Substitutions in a minibinder against a bacterial polyisoprenoid-binding protein

The target is a bacterial polyisoprenoid-binding protein with the sequence: MVNTLEQTKTGALTTWAIDPAHTVVEFQAKHMMISTVKGRFPEVDGAIKADLDNIENSSAEITIKAATIDSRNEQRDTHLRSGDFLDVENFPTVTFRTKSIEKIDDTHLKVRGDLTVRGTTRDVSLDTEVNGFAKSPWGQEVVALTATTEINRKDFGLTWNVALEAGGVLVSDKVKFAIELEAVKQA

The starting minibinder has the sequence: QSEEDEEEQLEELRRFRRRWARMFRRQLGEMLAAGGPSAEEVREWAREFLEGFRRSLRAFLRRFQ

Co-folded model of the target and the binder:
Amino acid sequence: MVNTLEQTKTGALTTWAIDPAHTVVEFQAKHMMISTVKGRFPEVDGAIKADLDNIENSSAEITIKAATIDSRNEQRDTHLRSGDFLDVENFPTVTFRTKSIEKIDDTHLKVRGDLTVRGTTRDVSLDTEVNGFAKSPWGQEVVALTATTEINRKDFGLTWNVALEAGGVLVSDKVKFAIELEAVKQA
Amino acid sequence: QSEEDEEEQLEELRRFRRRWARMFRRQLGEMLAAGGPSAEEVREWAREFLEGFRRSLRAFLRRFQ
């Protein structure tokens, strides 16, 4: 007989591997209120350890290859990868690790964690929506999540992007992130 | 007051539905690209997908009660 009471109280952790083919981190920053500079990190790896009975006991570790930055402008991307900005040769990864999860309601979480960019770690809060669970065409269990946050890039030492803009006009210090994530349950 | 809450809820529901519709279309496209599934395989997948959608929709709607 399975101990139903302990399963209810403690839950069991399940591991969900982030699916890099269906996961993207998008970012944007304002350019003088006239336009928006947009880009993405298309290669996102990591895992979620979920306690679906007690979601606040869950955790995630996310790793992004910094060199994959893609703003749809090769000259700009070369600059963003350089020592003037992300310095991907010395800091090849951007990472996020959860510290705490607050359940707001059945689908909405506030996720706090450590974001490391260019070797600098800062506490950030992600407004996270659990979009739901579905079965893939190949029978895999998939969870879909979205999350948003806003950072000040100068908190990470990212101060050298002025040369990326025509006319000497600066991109805003605030950078908005939108994460679209799918993860596949592991055996 | 309550009218603003209702409009906000409708916007969230619209966003929720668009996200699920996008995922449905994407998975169907991947399934078709993998070699032309049988009609029964498509129906079985769609049934399971919609069960997941209905469950997730119920959880979503509880936010507004």

All structures and binding effects here are model predictions, and experiments might show something different.

The first step makes W20H and S56Q in the binder. Trp20 lies against target Asn131, Gly132 and Ala134 and hydrogen-bonds to the Asn131 backbone, while Ser56 only grazes that strand. The pair is predicted to be severely damaging and is discarded. The variant cannot be placed reliably on the target; the smaller histidine may cover too little of the strand, although glutamine could also contribute.

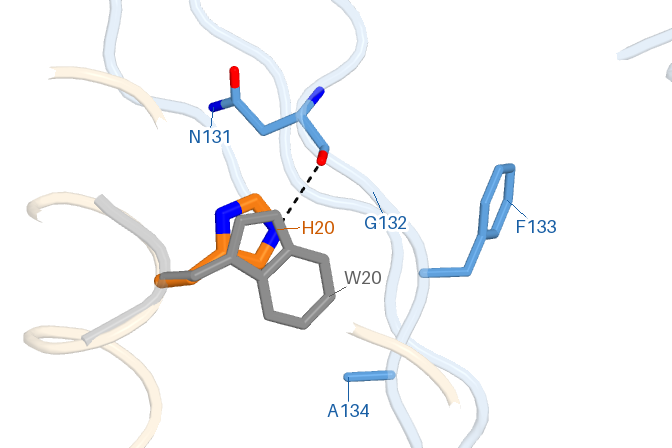
W20H beside target Asn131 to Ala134, with the old side chain in gray, the new one in orange and target residues in blue. Dashes in these pictures mark polar contacts in a single prediction; the discussion ignores those that don't recur across predictions.

F16V and F60L shrink binder side chains that make only light contact, Phe16 with target Asn131 and Phe60 with Thr107 and Glu129. The substitutions are predicted to be tolerated, with no clear gain, so the parent sequence (the best design so far) is unchanged. Val16 still brushes Asn131, and Leu60 brushes Thr107. Binder Arg15 replaces Arg63 in a salt bridge to target Glu129. Neither aromatic ring appears essential.

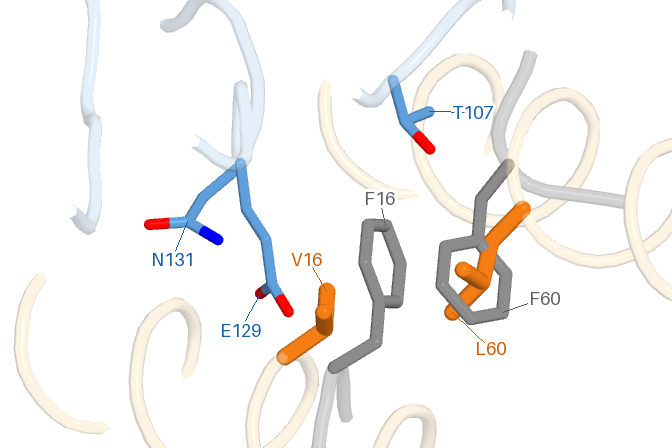
F16V and F60L with target Thr107, Glu129 and Asn131.

The next step combines R26E and M31W. Binder Arg26 rests on and hydrogen-bonds to target His22 and forms a salt bridge with Glu182, while Met31 touches target Pro137. This combination is predicted to be advantageous and becomes the parent sequence. Trp31 reaches both Pro137 and Trp138 in a target loop, and binder Met23 and Gln27 gain contact with Glu182 and Ser136, respectively. Glu26 loses the arginine's interactions and puts a negative charge near Glu182. Broader coverage of the loop plausibly outweighs that repulsion, but neither substitution is tested alone.

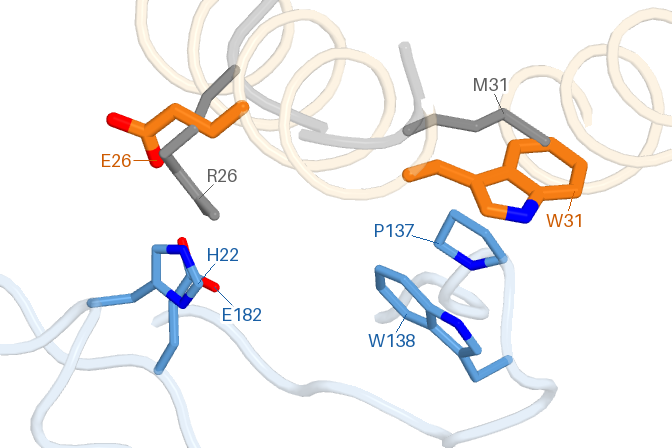
R26E and M31W with target His22, Pro137, Trp138 and Glu182.

A59K lengthens a binder residue that just reaches target Asp106 and Thr107. The predicted effect is neutral, and the substitution is not kept. Lysine contacts those residues just as lightly and forms no salt bridge with Asp106, which may explain why its charge brings no benefit.

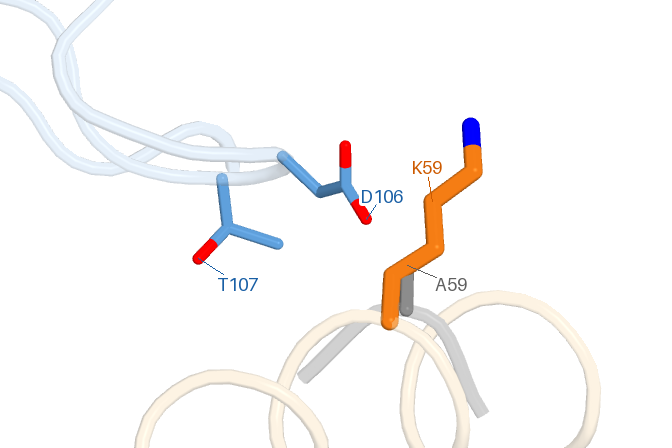
A59K with target Asp106 and Thr107.

S56A and A59G trim the binder's second helix, where Ser56 skims target Asn131, Gly132 and Phe133, and Ala59 skims Asp106 and Thr107. Together they are predicted to be damaging, and both are dropped. Apart from Ala56 losing touch with Phe133, the contacts offer little explanation. Glycine may destabilize the helix, but its effect cannot be separated from loss of the serine hydroxyl.

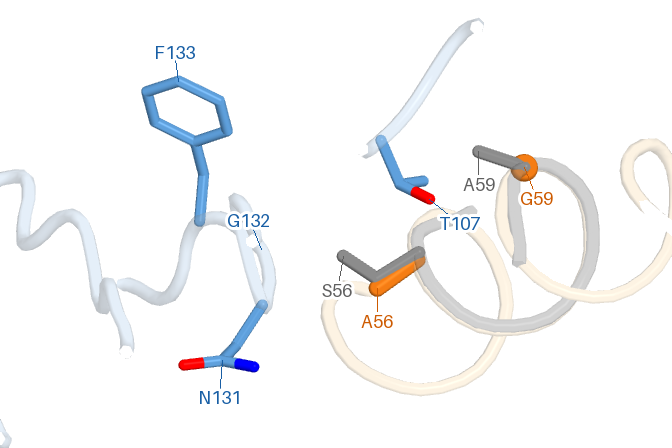
S56A and A59G with target Thr107, Asn131, Gly132 and Phe133.

R19F replaces a binder arginine that lies against target Asn131 and hydrogen-bonds to Asn131, Thr146 and the backbones of Leu145 and Leu181. The substitution is predicted to be highly damaging, so Arg19 stays. No dependable bound arrangement emerges. A phenyl ring cannot donate these hydrogen bonds, suggesting that this part of the target's sheet needs a long polar partner.

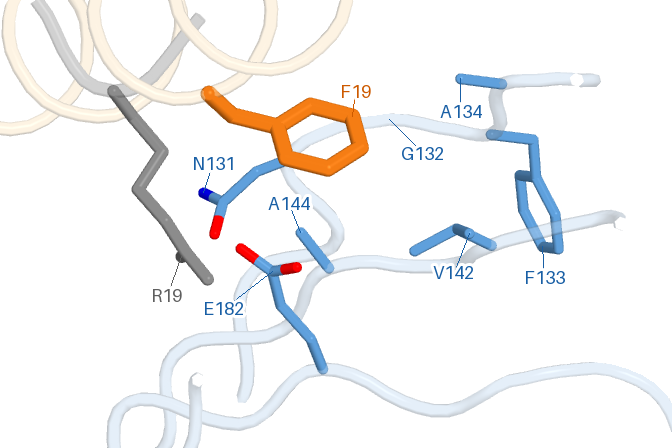
R19F with target residues including Asn131, Ala134, Val142, Ala144 and Glu182.

F60I puts a branched aliphatic side chain in place of binder Phe60, which lightly touches target Thr107 and Glu129. It is predicted to be tolerated but is not carried forward. Ile60 keeps a faint contact with Thr107, and the additions elsewhere, including a salt bridge from binder Arg15 to target Glu129, yield no net gain. Position 60 seems peripheral.

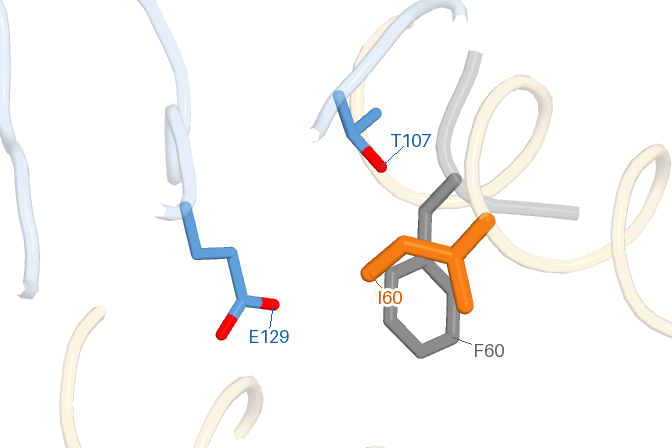
F60I with target Thr107 and Glu129.

Q27T shortens binder Gln27, which lies along target Ser136 and Pro137. A strongly damaging effect is predicted, and the parent sequence stands. Thr27 retains Pro137 but no longer packs against Ser136. That loss seems small for so large an effect, so the poor fit of a beta-branched residue in a helix may add to the cost of its shorter reach.

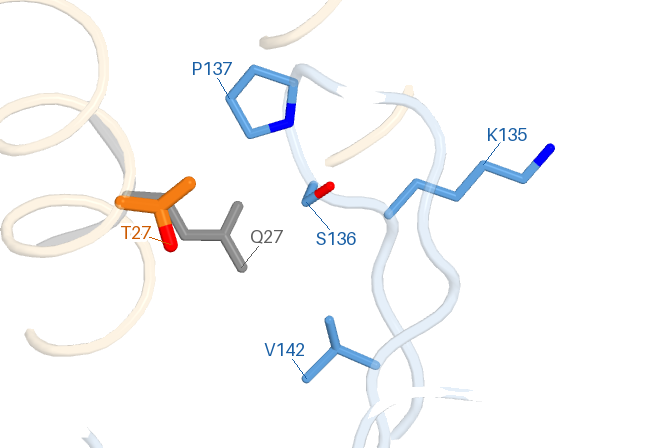
Q27T with target Lys135, Ser136, Pro137 and Val142.

W20H is now made alone, replacing the binder indole that covers target Asn131, Gly132 and Ala134 and bonds to the Asn131 backbone. It is predicted to be severely damaging and is rejected. The model again finds no reliable placement, so this substitution suffices without S56Q. Because Gly132 has no side chain, the strand probably offers a flat surface that suits a broad ring.

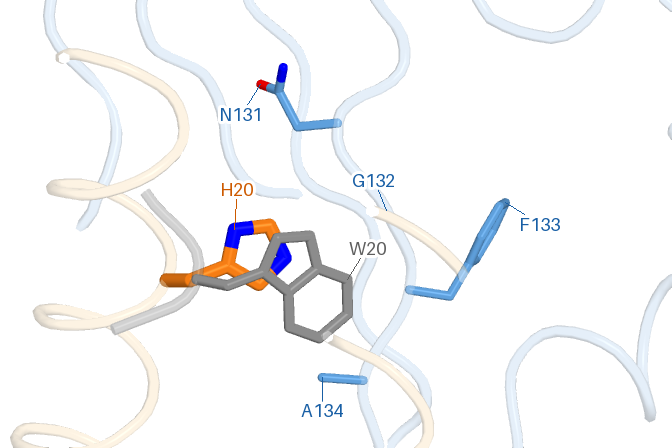
W20H with target Asn131, Gly132, Phe133 and Ala134.

F60L, also made alone, revisits binder Phe60 and its marginal contacts with target Thr107 and Glu129. Predicted binding is essentially unchanged, and phenylalanine remains. Leu60 preserves those light contacts, while binder Arg63 gains a hydrogen bond to Thr107. The hydrophobic residues tried at position 60 appear interchangeable.

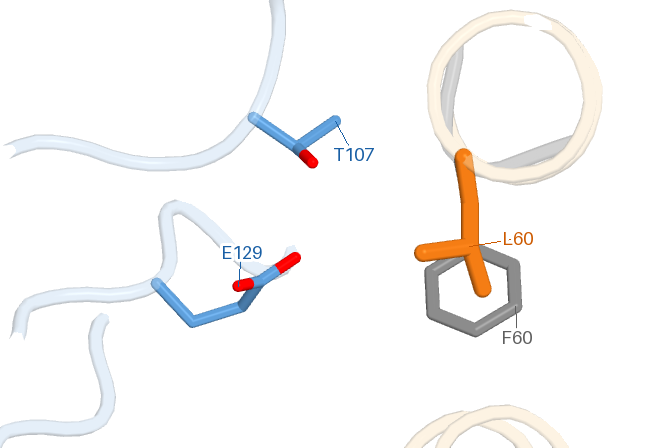
F60L with target Thr107 and Glu129.

The following step pairs A59L with R63M. Binder Ala59 sits at the edge of target Asp106 and Thr107, whereas Arg63 forms salt bridges with target Asp105 and Glu129 and hydrogen-bonds to His108. The pair is predicted to be highly damaging and is set aside. No trustworthy complex is obtained. Removing a positive charge from this acidic patch is a likely cause, although the step does not isolate it.

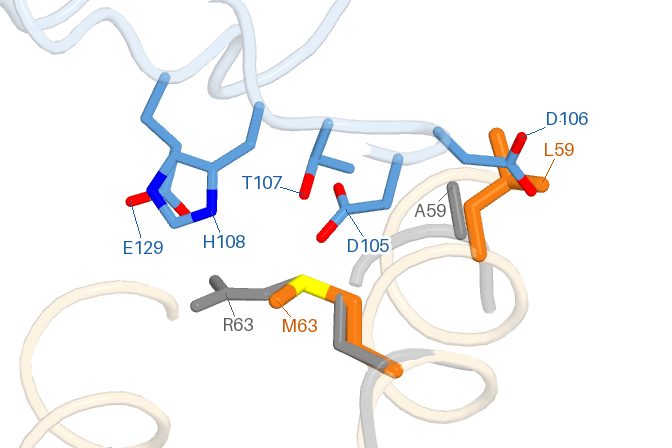
A59L and R63M laid onto the parent sequence's pose, with target Asp105, Asp106, Thr107, His108 and Glu129.

Q27M exchanges the binder glutamine on target Ser136 and Pro137 for a nonpolar residue of similar length. The substitution is predicted to be advantageous and enters the parent sequence. Met27 keeps the loop contacts and also reaches target Val142, although binder Arg63 loses its salt bridge to Asp105. Taken with Q27T, this suggests that the site rewards a long, flexible side chain, especially a hydrophobic one.

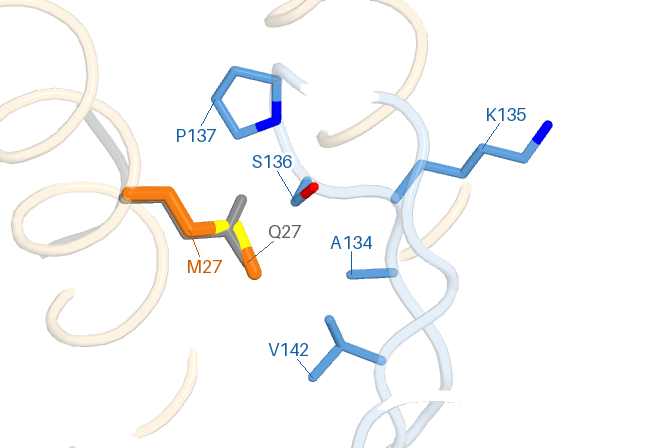
Q27M with target Ala134, Lys135, Ser136, Pro137 and Val142.

E11R, E26R, G52S and A59L are introduced together. Binder Glu11 has no persistent target contact, Glu26 rests on target His22 near the like-charged Glu182, and Gly52 and Ala59 graze target Phe133 and Thr107, respectively. An advantageous effect is predicted, and all four are carried forward. Arg26 recovers its hydrogen bond to His22 and its salt bridge with Glu182, Ser52 settles against target Ala134, and Leu59 against Asp106. Arg11 remains unengaged. Elsewhere in the binder, Arg63 regains its salt bridge to Asp105 and Arg19 gives up hydrogen bonds. Restored charge pairing and closer packing may both help, but their shares are unknown. The acceptance of Leu59 here points to R63M as the likelier source of the earlier damage.

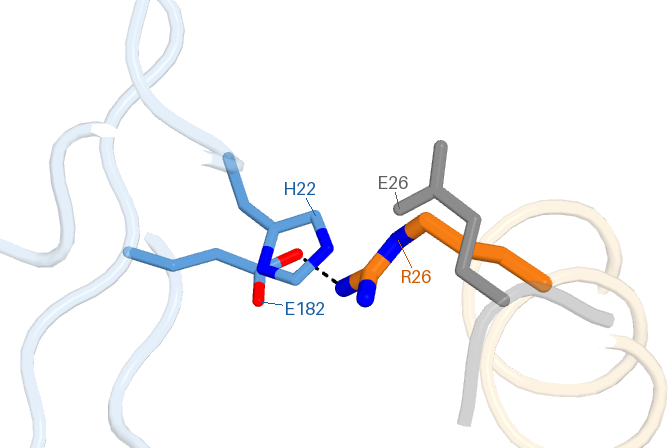
E26R with target His22 and Glu182.

Another step combines R19S, W20Y, S56H and R63Y. In the parent sequence, Arg19 touches target Thr146, Trp20 covers the strand around Gly132, Ser56 skims that strand, and Arg63 engages target Asp105, Glu129 and Thr107. The set is predicted to be severely damaging and is not adopted. Ser19 touches target Asn131, Tyr20 bonds to the Phe133 backbone, His56 bonds to the Val130 and Asn131 backbones, and Tyr63 lies against Asp105. These contacts apparently cannot make up for the lost arginines and indole, though no single substitution can be blamed.

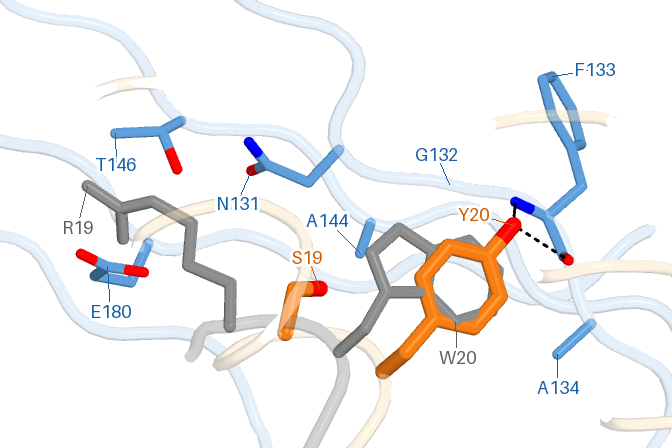
R19S and W20Y with target Asn131 to Ala134, Ala144, Thr146 and Glu180.

R26Y and S56K replace the binder arginine that engages target His22 and Glu182 and the serine beside Asn131, Gly132 and Phe133. The prediction is strongly damaging, leaving the parent sequence in place. The variant has no well-defined position on the target. Since an earlier design improves despite losing Arg26, the missing salt bridge is probably not the whole cause; crowding by tyrosine or lysine may contribute.

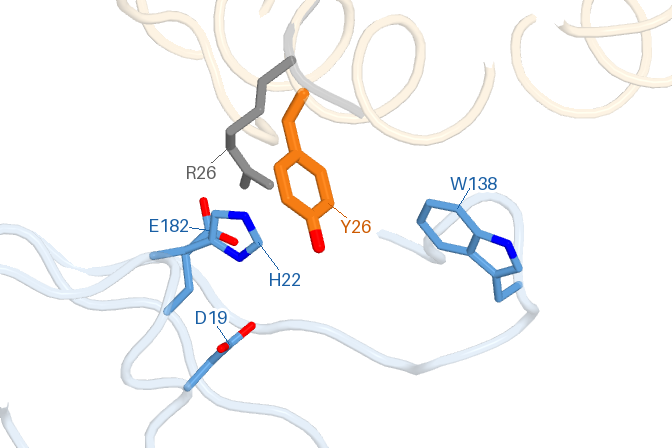
R26Y laid onto the parent sequence's pose, with target Asp19, His22, Trp138 and Glu182.

R62E reverses the charge of binder Arg62, which forms a salt bridge with target Asp106. The reversal is predicted to be tolerated, without improvement, and is not retained. Glu62 sits near the like-charged Asp106, binder Leu59 loses its packing there, and Arg19 trades its contact with target Thr146 for others, including hydrogen bonds to Asn131 and the Leu145 backbone. The salt bridge may be worth little, or the shift of Arg19 may compensate.

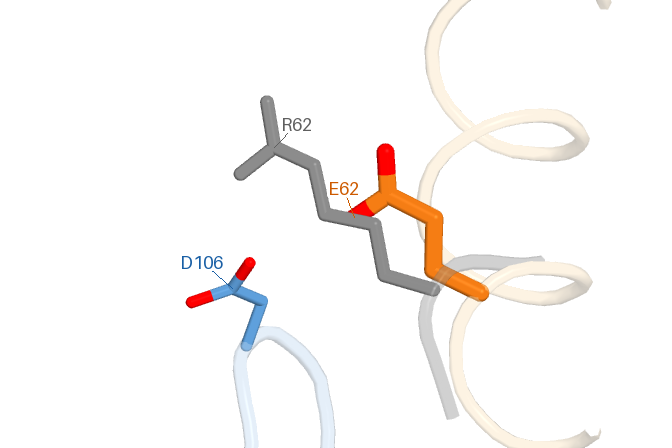
R62E with target Asp106.

The best design carries E11R, Q27M, M31W, G52S and A59L, with Arg26 restored, and is predicted to bind far better than the starting minibinder through a confidently modelled interface. Its sequence is: QSEEDEEEQLRELRRFRRRWARMFRRMLGEWLAAGGPSAEEVREWAREFLESFRRSLRLFLRRFQ

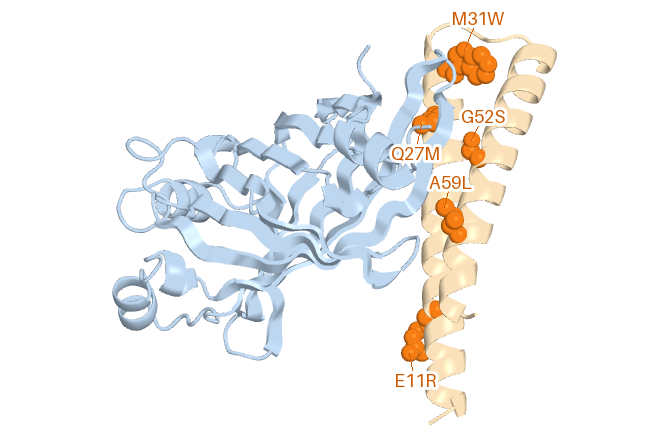
The final complex, with the target in pale blue, the binder in pale orange and the side chains that differ from the start as orange spheres.

Overall, the predictions favor a binder anchored on the target's strands by Trp20, whose broad ring covers Asn131, Gly132 and Ala134 and bonds to the backbone, and by Arg19, a long hydrogen-bond donor near Thr146. At the adjacent target loop they favor a long hydrophobic residue at binder position 27, reaching Ser136, Pro137 and Val142. Binder Trp45 and Phe49 also pack in this region but are never varied.

With support only from combined substitutions, the predictions also favor binder Trp31 against target Pro137 and Trp138, Arg63 at the acidic Asp105 and Glu129, and Arg26 beside His22 and Glu182, with Ser52 and Leu59 adding packing. Binder positions 16, 60 and 62 accept the replacements tried. The changes to avoid are histidine at 20, phenylalanine at 19 and threonine at 27. Less certainly, the predictions also disfavor an uncharged residue at 63, tyrosine at 26, glycine at 59 and replacement of Ser56.